# Substitutions in a minibinder against a cupin type-2 domain-containing protein

The binder covers a C-terminal helix and a neighbouring histidine-rich loop of its target, a cupin type-2 domain-containing protein from the Terrabacteria group. The helix presents aliphatic side chains among arginines, with a tryptophan near its end. The binder has 65 residues and three helices.

Target sequence: MPKHLYFLKDYEITDGAAIEARPFYVQDDLVAVLVTMQPHARVPIHAHDHHDEIFDVVRGSGVFFIEDESIEFGPGMTIVAPAGTQHGLWAGDEPWVLRETVHRHVYARKALARAVRKRMRKWGLR

Starting binder sequence: DIELLKKFFIEEVFPLVKEYFKDVKKSGGKLDDSDKKLYKAYKNFKTNGVFTKETIKIFYYFFLI

In silico complex, binder last:
């Protein structure tokens, strides 16, 4: 039977790296990911030329930078970063848990970067 | 140590980069500007053996977020 109901708490990673990402839905071009950011973790300003991203907050809060704006981003809020839109994330004083809905190629690029960083740590390069 | 870093890229990074672009091509995906820079750096190394400070800078930028 296909799975329709997901409990986001099952995808949180509370004792991992500063930024952890666990996909819970991967089908065709649609990926939904639970992101756990430790306090003060930062995602640098970046953009994706061809794909929108949708962000929702599950718990915690932080500052979402988008173009020339900074937004206190917490539960009950959602932000769409259209293709080509610069954005970044600065976690606050508590863990910041977000759901991210993205195109598979955006997720694949992020997964590549994470895999490389894991290998760098294994080799003592960081 | 440039030689250690070069060995790391050959053994760990480039296989991952190769699989990434293979998957993007297979799924019909489009490359954004950062993908194009990464691909160019990868191909320059693979085809021409180019491994310079610029190569390292490009890869660190994309993997040290």
């Amino acid at each position: 039977m296909p799975k329709h109901l997901y409990f986001l708490k099952d995808y949180e990673i509370t004792d991992g790296a500063a930024i952890e990402a666990r996909p819970f839905y991967v089908q065709d071009d649609l990926v939904a990911v639970l992101v756990t950011m430790q306090p003060h973790a930062r995602v640098p300003i970046h953009a994706h030329d061809h794909h929108d991203e949708i962000f929702d907050v599950v718990r915690g809060s932080g500052v979402f930078f988008i173009e020339d704006e900074s937004i206190e981003f917490g539960p009950g809020m959602t932000i769409v970063a259209p293709a080509g839109t610069q954005h970044g994330l600065w976690a606050g004083d508590e863990p910041w848990v977000l759901r991210e809905t993205v195109h598979r190629h955006v997720y694949a690029r992020k997964a590549l970067a994470r895999a490389v960083r894991k290998r760098m740590r294994k080799w003592g390069l960081r | 140590d440039i030689e250690l870093l070069k060995k790391f890229f050959i053994e760990e990074v480039f296989p991952l980069v190769k699989e990434y672009f293979k998957d993007v091509k297979k799924s019909g995906g489009k490359l954004d500007d950062s993908d194009k820079k990464l691909y160019k750096a990868y191909k320059n190394f693979k085809t021409n053996g180019v491994f310079t400070k610029e190569t390292i800078k490009i890869f660190y930028y994309f993997f040290l977020i």

All structures and effects on binding described here come from computation rather than experiment. Each round makes a substitution in the incumbent, the best design so far.

## Round 1: Asp35

With aspartate 35 changed to glutamate, the variant is expected to bind about as well as the starting design. In the binder's second helix, Asp35 forms a salt bridge with target Arg109. The longer glutamate instead rests against that arginine and hydrogen-bonds to target His105, around which other binder contacts also shift. Gains and losses may cancel, and Asp35 stays.

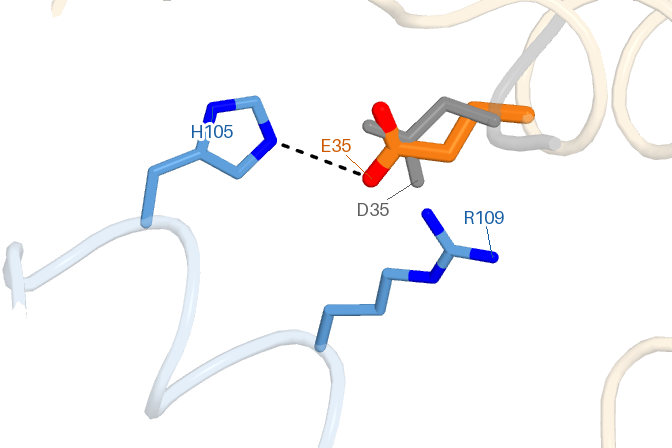
Aspartate 35 to glutamate, with the old side chain in gray, the new one in orange and target His105 and Arg109 in blue. Dashes in these pictures mark polar contacts in a single prediction; the description keeps to bonds found in a majority of the models.

## Round 2: Leu5

With the substitution of leucine 5 to isoleucine in place, the binder appears to match the incumbent in predicted binding. Leu5, early in the first helix, lies against target Leu125, whereas isoleucine makes no lasting contact. This peripheral packing seems to contribute little, and the substitution is not kept.

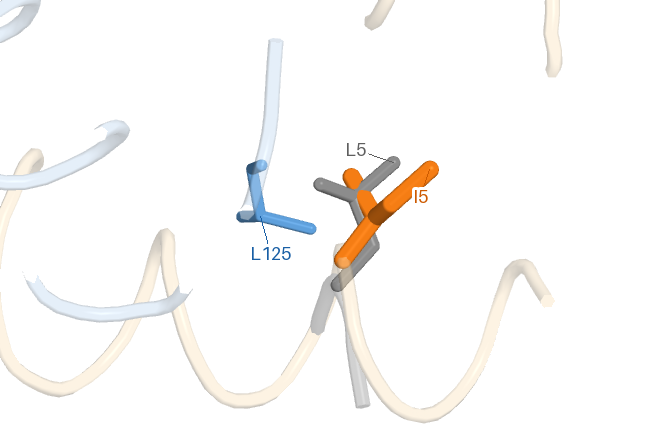
Leucine 5 to isoleucine, beside target Leu125.

## Round 3: Ile65

In the isoleucine 65 to methionine variant, the binder's modelled hold on the target is essentially unchanged. The binder's last residue exchanges contact with target Pro44 for His46, and binder Phe8 gains contact with target Val116. The chain end apparently accommodates either hydrophobic side chain, and Ile65 remains.

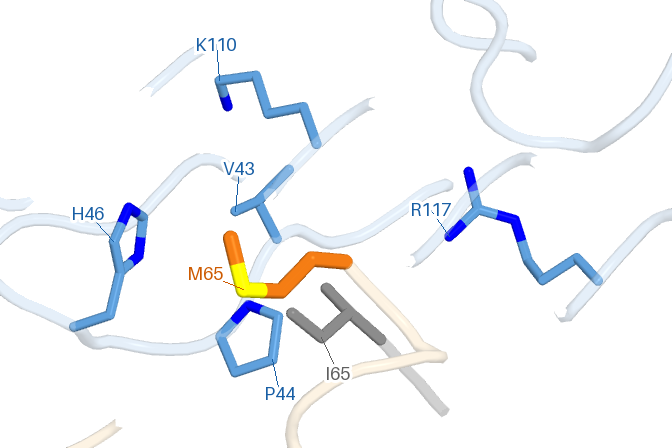
Isoleucine 65 to methionine, with target Val43, Pro44, His46, Lys110 and Arg117.

## Round 4: Leu64

The model suggests that changing leucine 64 to arginine leaves affinity about where it was. Leu64, in the binder's tail, contacts target Arg126, while the new arginine only grazes target His46 and Arg117. Elsewhere, hydrogen bonds shift and binder Ile65 reaches target Met120. The leucine contact looks replaceable, but the incumbent stands.

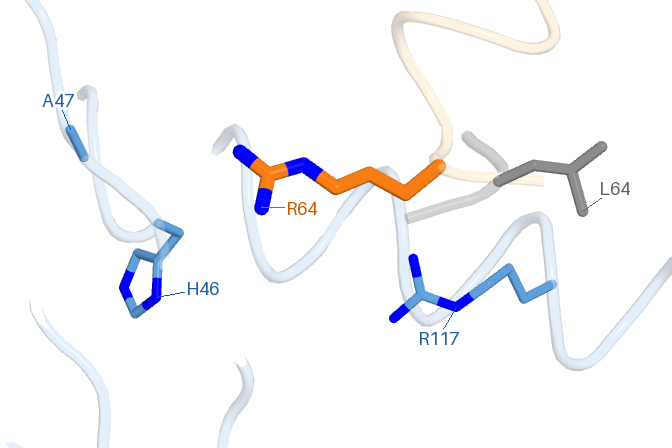
Leucine 64 to arginine, with the old binder superimposed on the new pose, near target His46, Ala47 and Arg117.

## Round 5: Leu38

According to the model, changing leucine 38 to valine leaves the interface about as strong as before. Leu38, in the second helix, only brushes target Leu112, and the shorter valine has no stable target contact, so there is probably little to lose. Binder Leu64 picks up target Pro44, but the substitution is not carried forward.

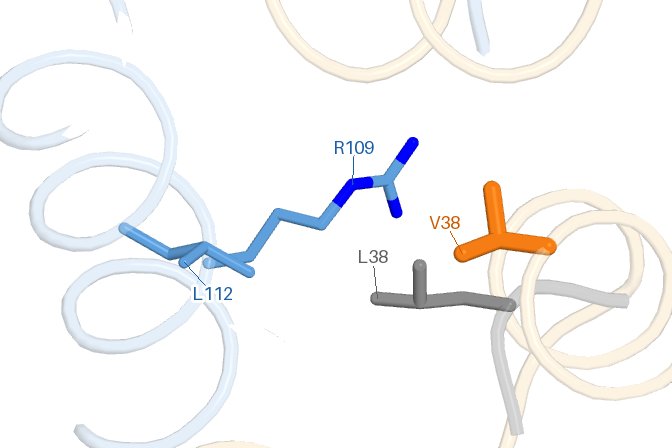
Leucine 38 to valine, with target Arg109 and Leu112.

## Round 6: Glu11

Given the change of glutamate 11 to aspartate, the variant is expected to roughly equal the incumbent in binding. Both residues lie against target Trp123 from the first helix. The shorter side chain keeps the charge and the contact, which may explain the tolerance. Glu11 is retained.

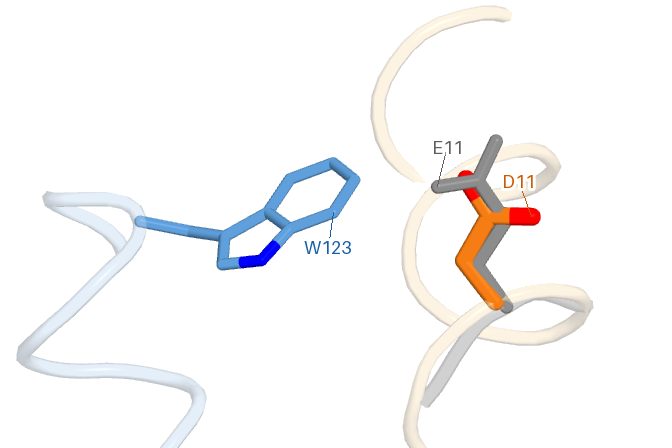
Glutamate 11 to aspartate, beside target Trp123.

## Round 7: Gly29

With glycine 29 changed to aspartate, the binder is predicted to outbind the incumbent. Gly29, in the loop after the first helix, scarcely reaches target His105, whereas aspartate supplies a side chain that settles against it. Binder Tyr20, Asp35 and the Lys30 backbone gain hydrogen bonds to that histidine as Ser27 loses its own. Binder Asp33 also no longer sits close to the like charge of target Asp49.

The benefit plausibly comes from this reorganisation as a whole, since similar hydrogen bonds arise in round 1 without improvement. The Asp29 variant becomes the incumbent.

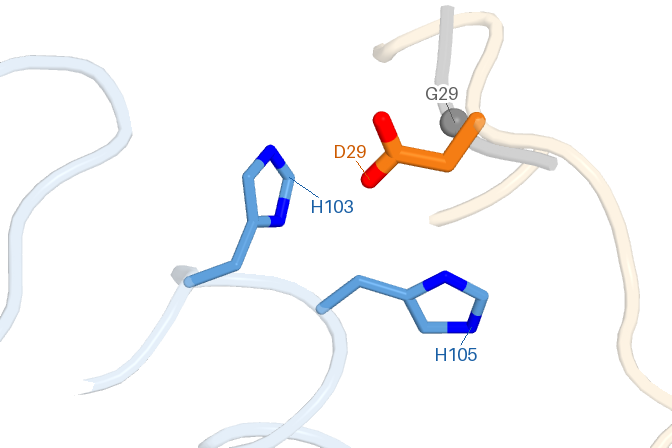
Glycine 29 to aspartate, with target His103 and His105.

## Round 8: Tyr20

In the tyrosine 20 to leucine variant, the binder's computed grip on the target is weaker. From the first helix, Tyr20 covers target Ala108, Arg109 and Leu112 and hydrogen-bonds to His105. Leucine keeps only the Ala108 and Arg109 contacts, and the bond from the binder's Lys30 backbone to target His105 also goes. Hydrophobicity alone seems unable to replace the long ring and its hydroxyl, so Tyr20 stays.

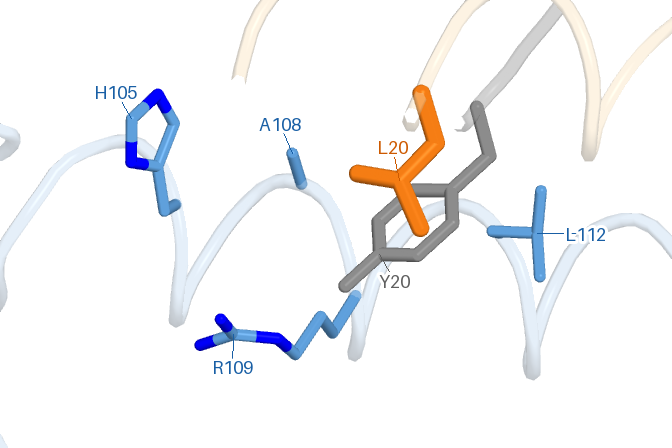
Tyrosine 20 to leucine, with target His105, Ala108, Arg109 and Leu112.

## Round 9: Leu5

The model suggests that leucine 5 to isoleucine, now alongside Asp29, leaves affinity much as it was. Isoleucine only skims target Leu125, and binder Ile65 loses a backbone hydrogen bond to target Arg117. As in round 2, close packing at position 5 appears dispensable. The incumbent is unchanged.

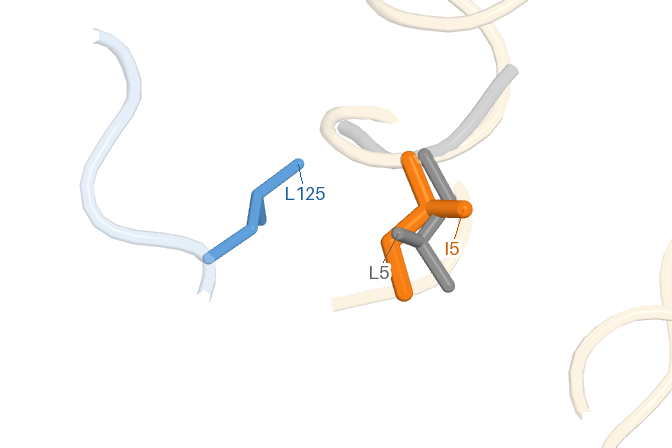
Leucine 5 to isoleucine, shown with target Leu125.

## Round 10: Leu16

In the model, changing leucine 16 to glutamate weakens the interface. Leu16, in the first helix, nestles against target Ala115, Val116 and Arg119. Glutamate makes only glancing contact with target Leu112 and Arg119, and forms no salt bridge with the arginine. A polar side chain probably suits this largely nonpolar patch poorly, and Leu16 is kept.

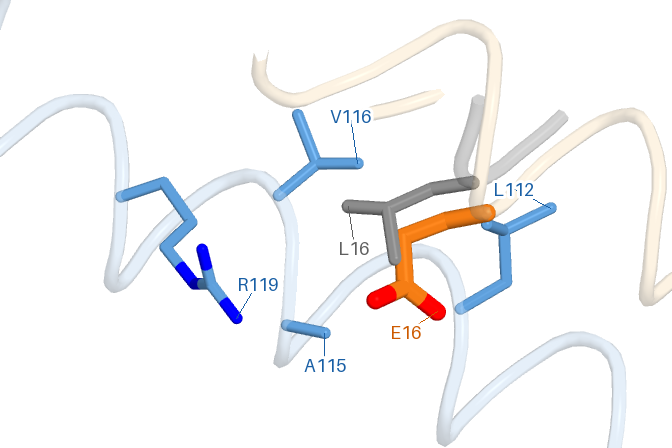
Leucine 16 to glutamate, with target Leu112, Ala115, Val116 and Arg119.

## Round 11: Asp33

Given the change of aspartate 33 to serine, binding is expected to be on a par with the incumbent's. At the start of the second helix, serine preserves the backbone hydrogen bond to target Asp49 and adds one through its hydroxyl, while binder Ile65 meets target Val43. Competition from water may limit the new bond's value. Asp33 remains.

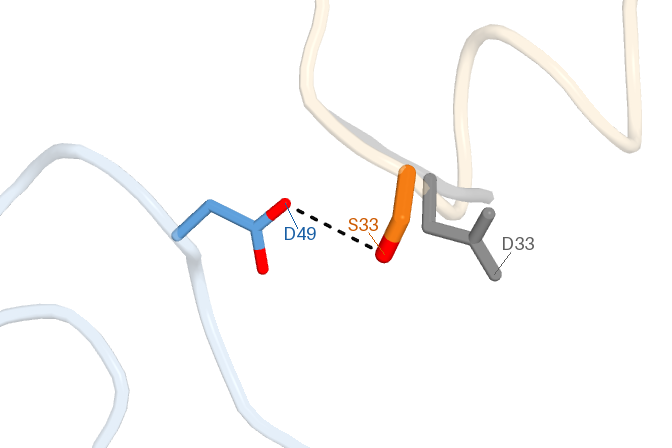
Aspartate 33 to serine, beside target Asp49.

## Round 12: Tyr20

With tyrosine 20 changed to alanine, the binder is predicted to underperform the incumbent by a wide margin. Alanine gives up the hydrogen bond to target His105 and the packing against Ala108 and Arg109, and hardly reaches Leu112. Binder Lys30 and Asp35 also lose their bonds to His105, and a new salt bridge from binder Asp32 to target Arg109 does not make up the difference.

The decline from tyrosine through leucine to alanine suggests that this side chain both fills space and supports the surrounding polar network. Tyr20 is retained.

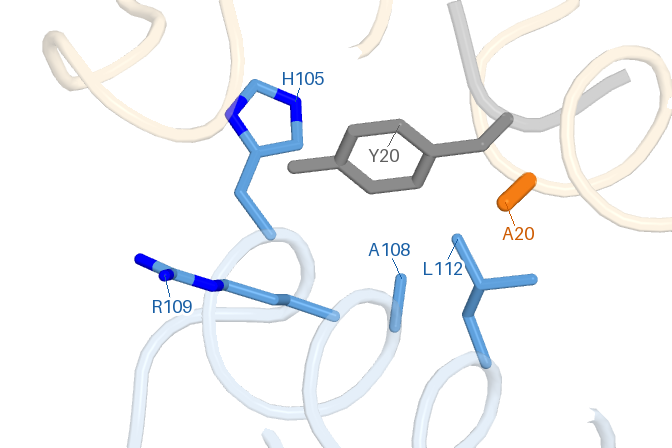
Tyrosine 20 to alanine, with target His105, Ala108, Arg109 and Leu112.

## Round 13: Asp23

In the aspartate 23 to asparagine variant, the modelled hold on the target is stronger. Neither residue makes lasting target contact from this first-helix position, although binder Ser27 gains a backbone hydrogen bond to target Arg104. Removing a charge may let the end of the helix settle differently, but direct contacts do not explain the gain. Asn23 joins Asp29 in the incumbent.

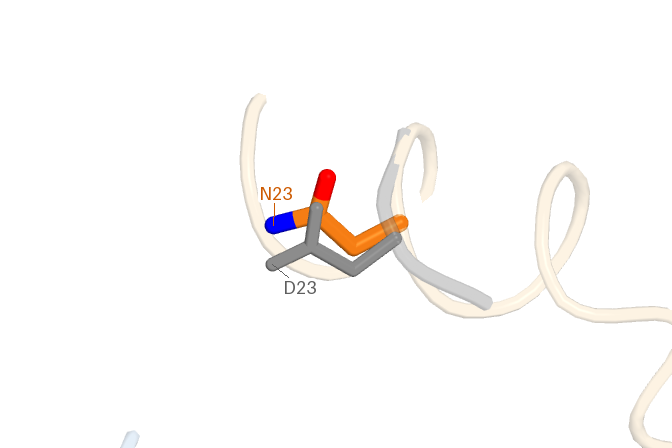
Aspartate 23 to asparagine, with no target residue near enough to be drawn.

## Round 14: Asp35

The model suggests that aspartate 35 to glutamate leaves the new incumbent's affinity about level. Glutamate keeps the hydrogen bond to target His105 but loses the salt bridge to Arg109. Binder Asp32 takes over that pairing and bonds to the backbone of target Asp49, possibly compensating. Binder Ser27 lets go of target Arg104, and binder Leu5 of target Leu125. The substitution is not adopted.

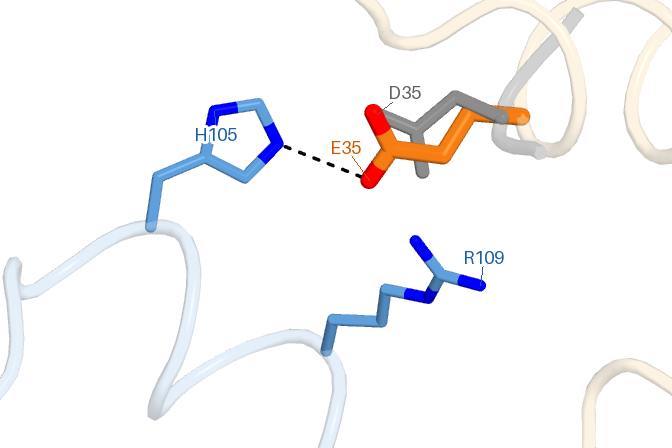
Aspartate 35 to glutamate, shown with target His105 and Arg109.

## Round 15: Tyr61

In the tyrosine 61 to serine variant, predicted recognition of the target is better. This third-helix position has no persistent target contact with either side chain. However, binder Tyr60 now rests on target Val116, and binder Ile65 on target Arg109. The effect is presumably indirect, with removal of the bulky ring perhaps letting nearby residues fit more closely. Ser61 is carried forward.

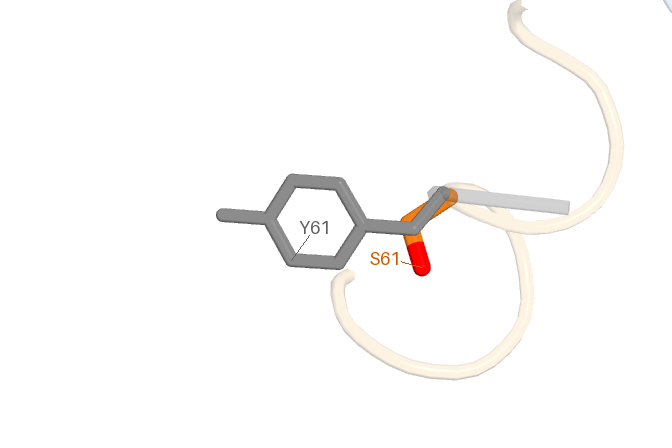
Tyrosine 61 to serine, with no target residue close enough to appear.

## Round 16: Leu16

According to the model, changing leucine 16 to glutamine weakens the interface. Packing against target Ala115, Val116 and Arg119 dwindles to marginal contact with these residues and Leu112, and the contacts gained in round 15 disappear. Since neutral glutamine also falls short, lost hydrophobic packing is a likelier explanation here and in round 10 than charge alone. Leu16 stays.

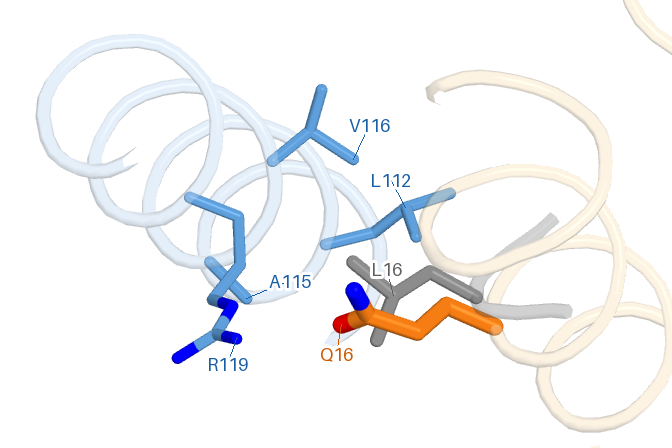
Leucine 16 to glutamine, with target Leu112, Ala115, Val116 and Arg119.

## Round 17: Phe63

Given the change of phenylalanine 63 to isoleucine, the variant is expected to fall short of the incumbent in binding. Phe63, in the third helix, spans target Leu112, Ala113 and Val116. Isoleucine keeps Val116 and the backbone hydrogen bond to target Arg117, and adds Met120, but loses Leu112 and Ala113. The contacts gained in round 15 vanish again. The smaller, branched side chain probably cannot cover the same surface as the ring, and Phe63 is kept.

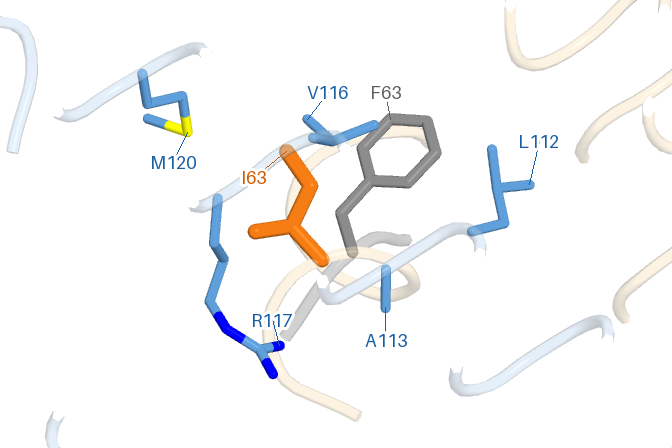
Phenylalanine 63 to isoleucine, with target Leu112, Ala113, Val116, Arg117 and Met120.

## The resulting design

The best design overall comes from round 15 and combines glycine 29 to aspartate, aspartate 23 to asparagine and tyrosine 61 to serine. It is predicted to bind far better than the starting design, and its interface is modelled with confidence.

Final binder sequence: DIELLKKFFIEEVFPLVKEYFKNVKKSGDKLDDSDKKLYKAYKNFKTNGVFTKETIKIFYSFFLI

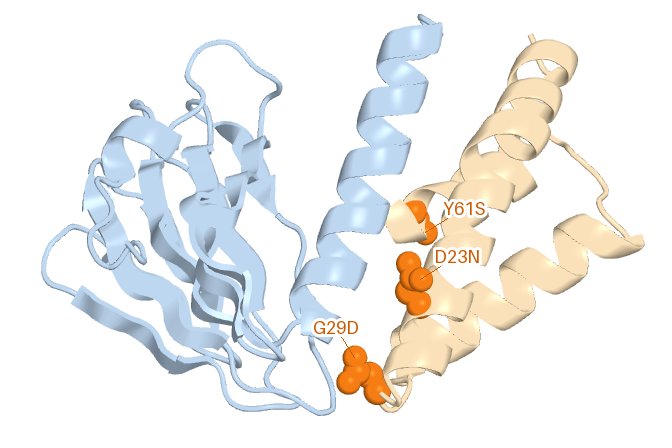
The final complex, with the target in pale blue, the binder in pale orange and the side chains that differ from the start as orange spheres.

## What this target wants from a binder

The predictions favor close hydrophobic coverage of the target helix from Ala108 to Arg119. Among the binder positions tested, 20, 16 and 63 carry this interface. Position 20 does best with tyrosine, which lies along the helix and hydrogen-bonds to target His105. Position 16 suits a nonpolar side chain such as leucine against target Ala115 and Val116, and position 63 an aromatic ring across target Leu112, Ala113 and Val116. Binder Phe8 and Glu12 engage target Arg119 and Trp123, but their importance is untested.

At the polar end of the site, the predictions favor aspartate over glycine at binder position 29, where in the final model it contacts target His105 and forms a salt bridge with Arg104. They also favor binder Asn23 and Ser61, so positions without direct contact deserve attention. The substitutions tried at binder positions 5, 11, 33, 35, 38, 64 and 65 make little predicted difference. The changes to avoid are polar residues at 16, a branched aliphatic replacement for the ring at 63 and, above all, a small side chain at 20.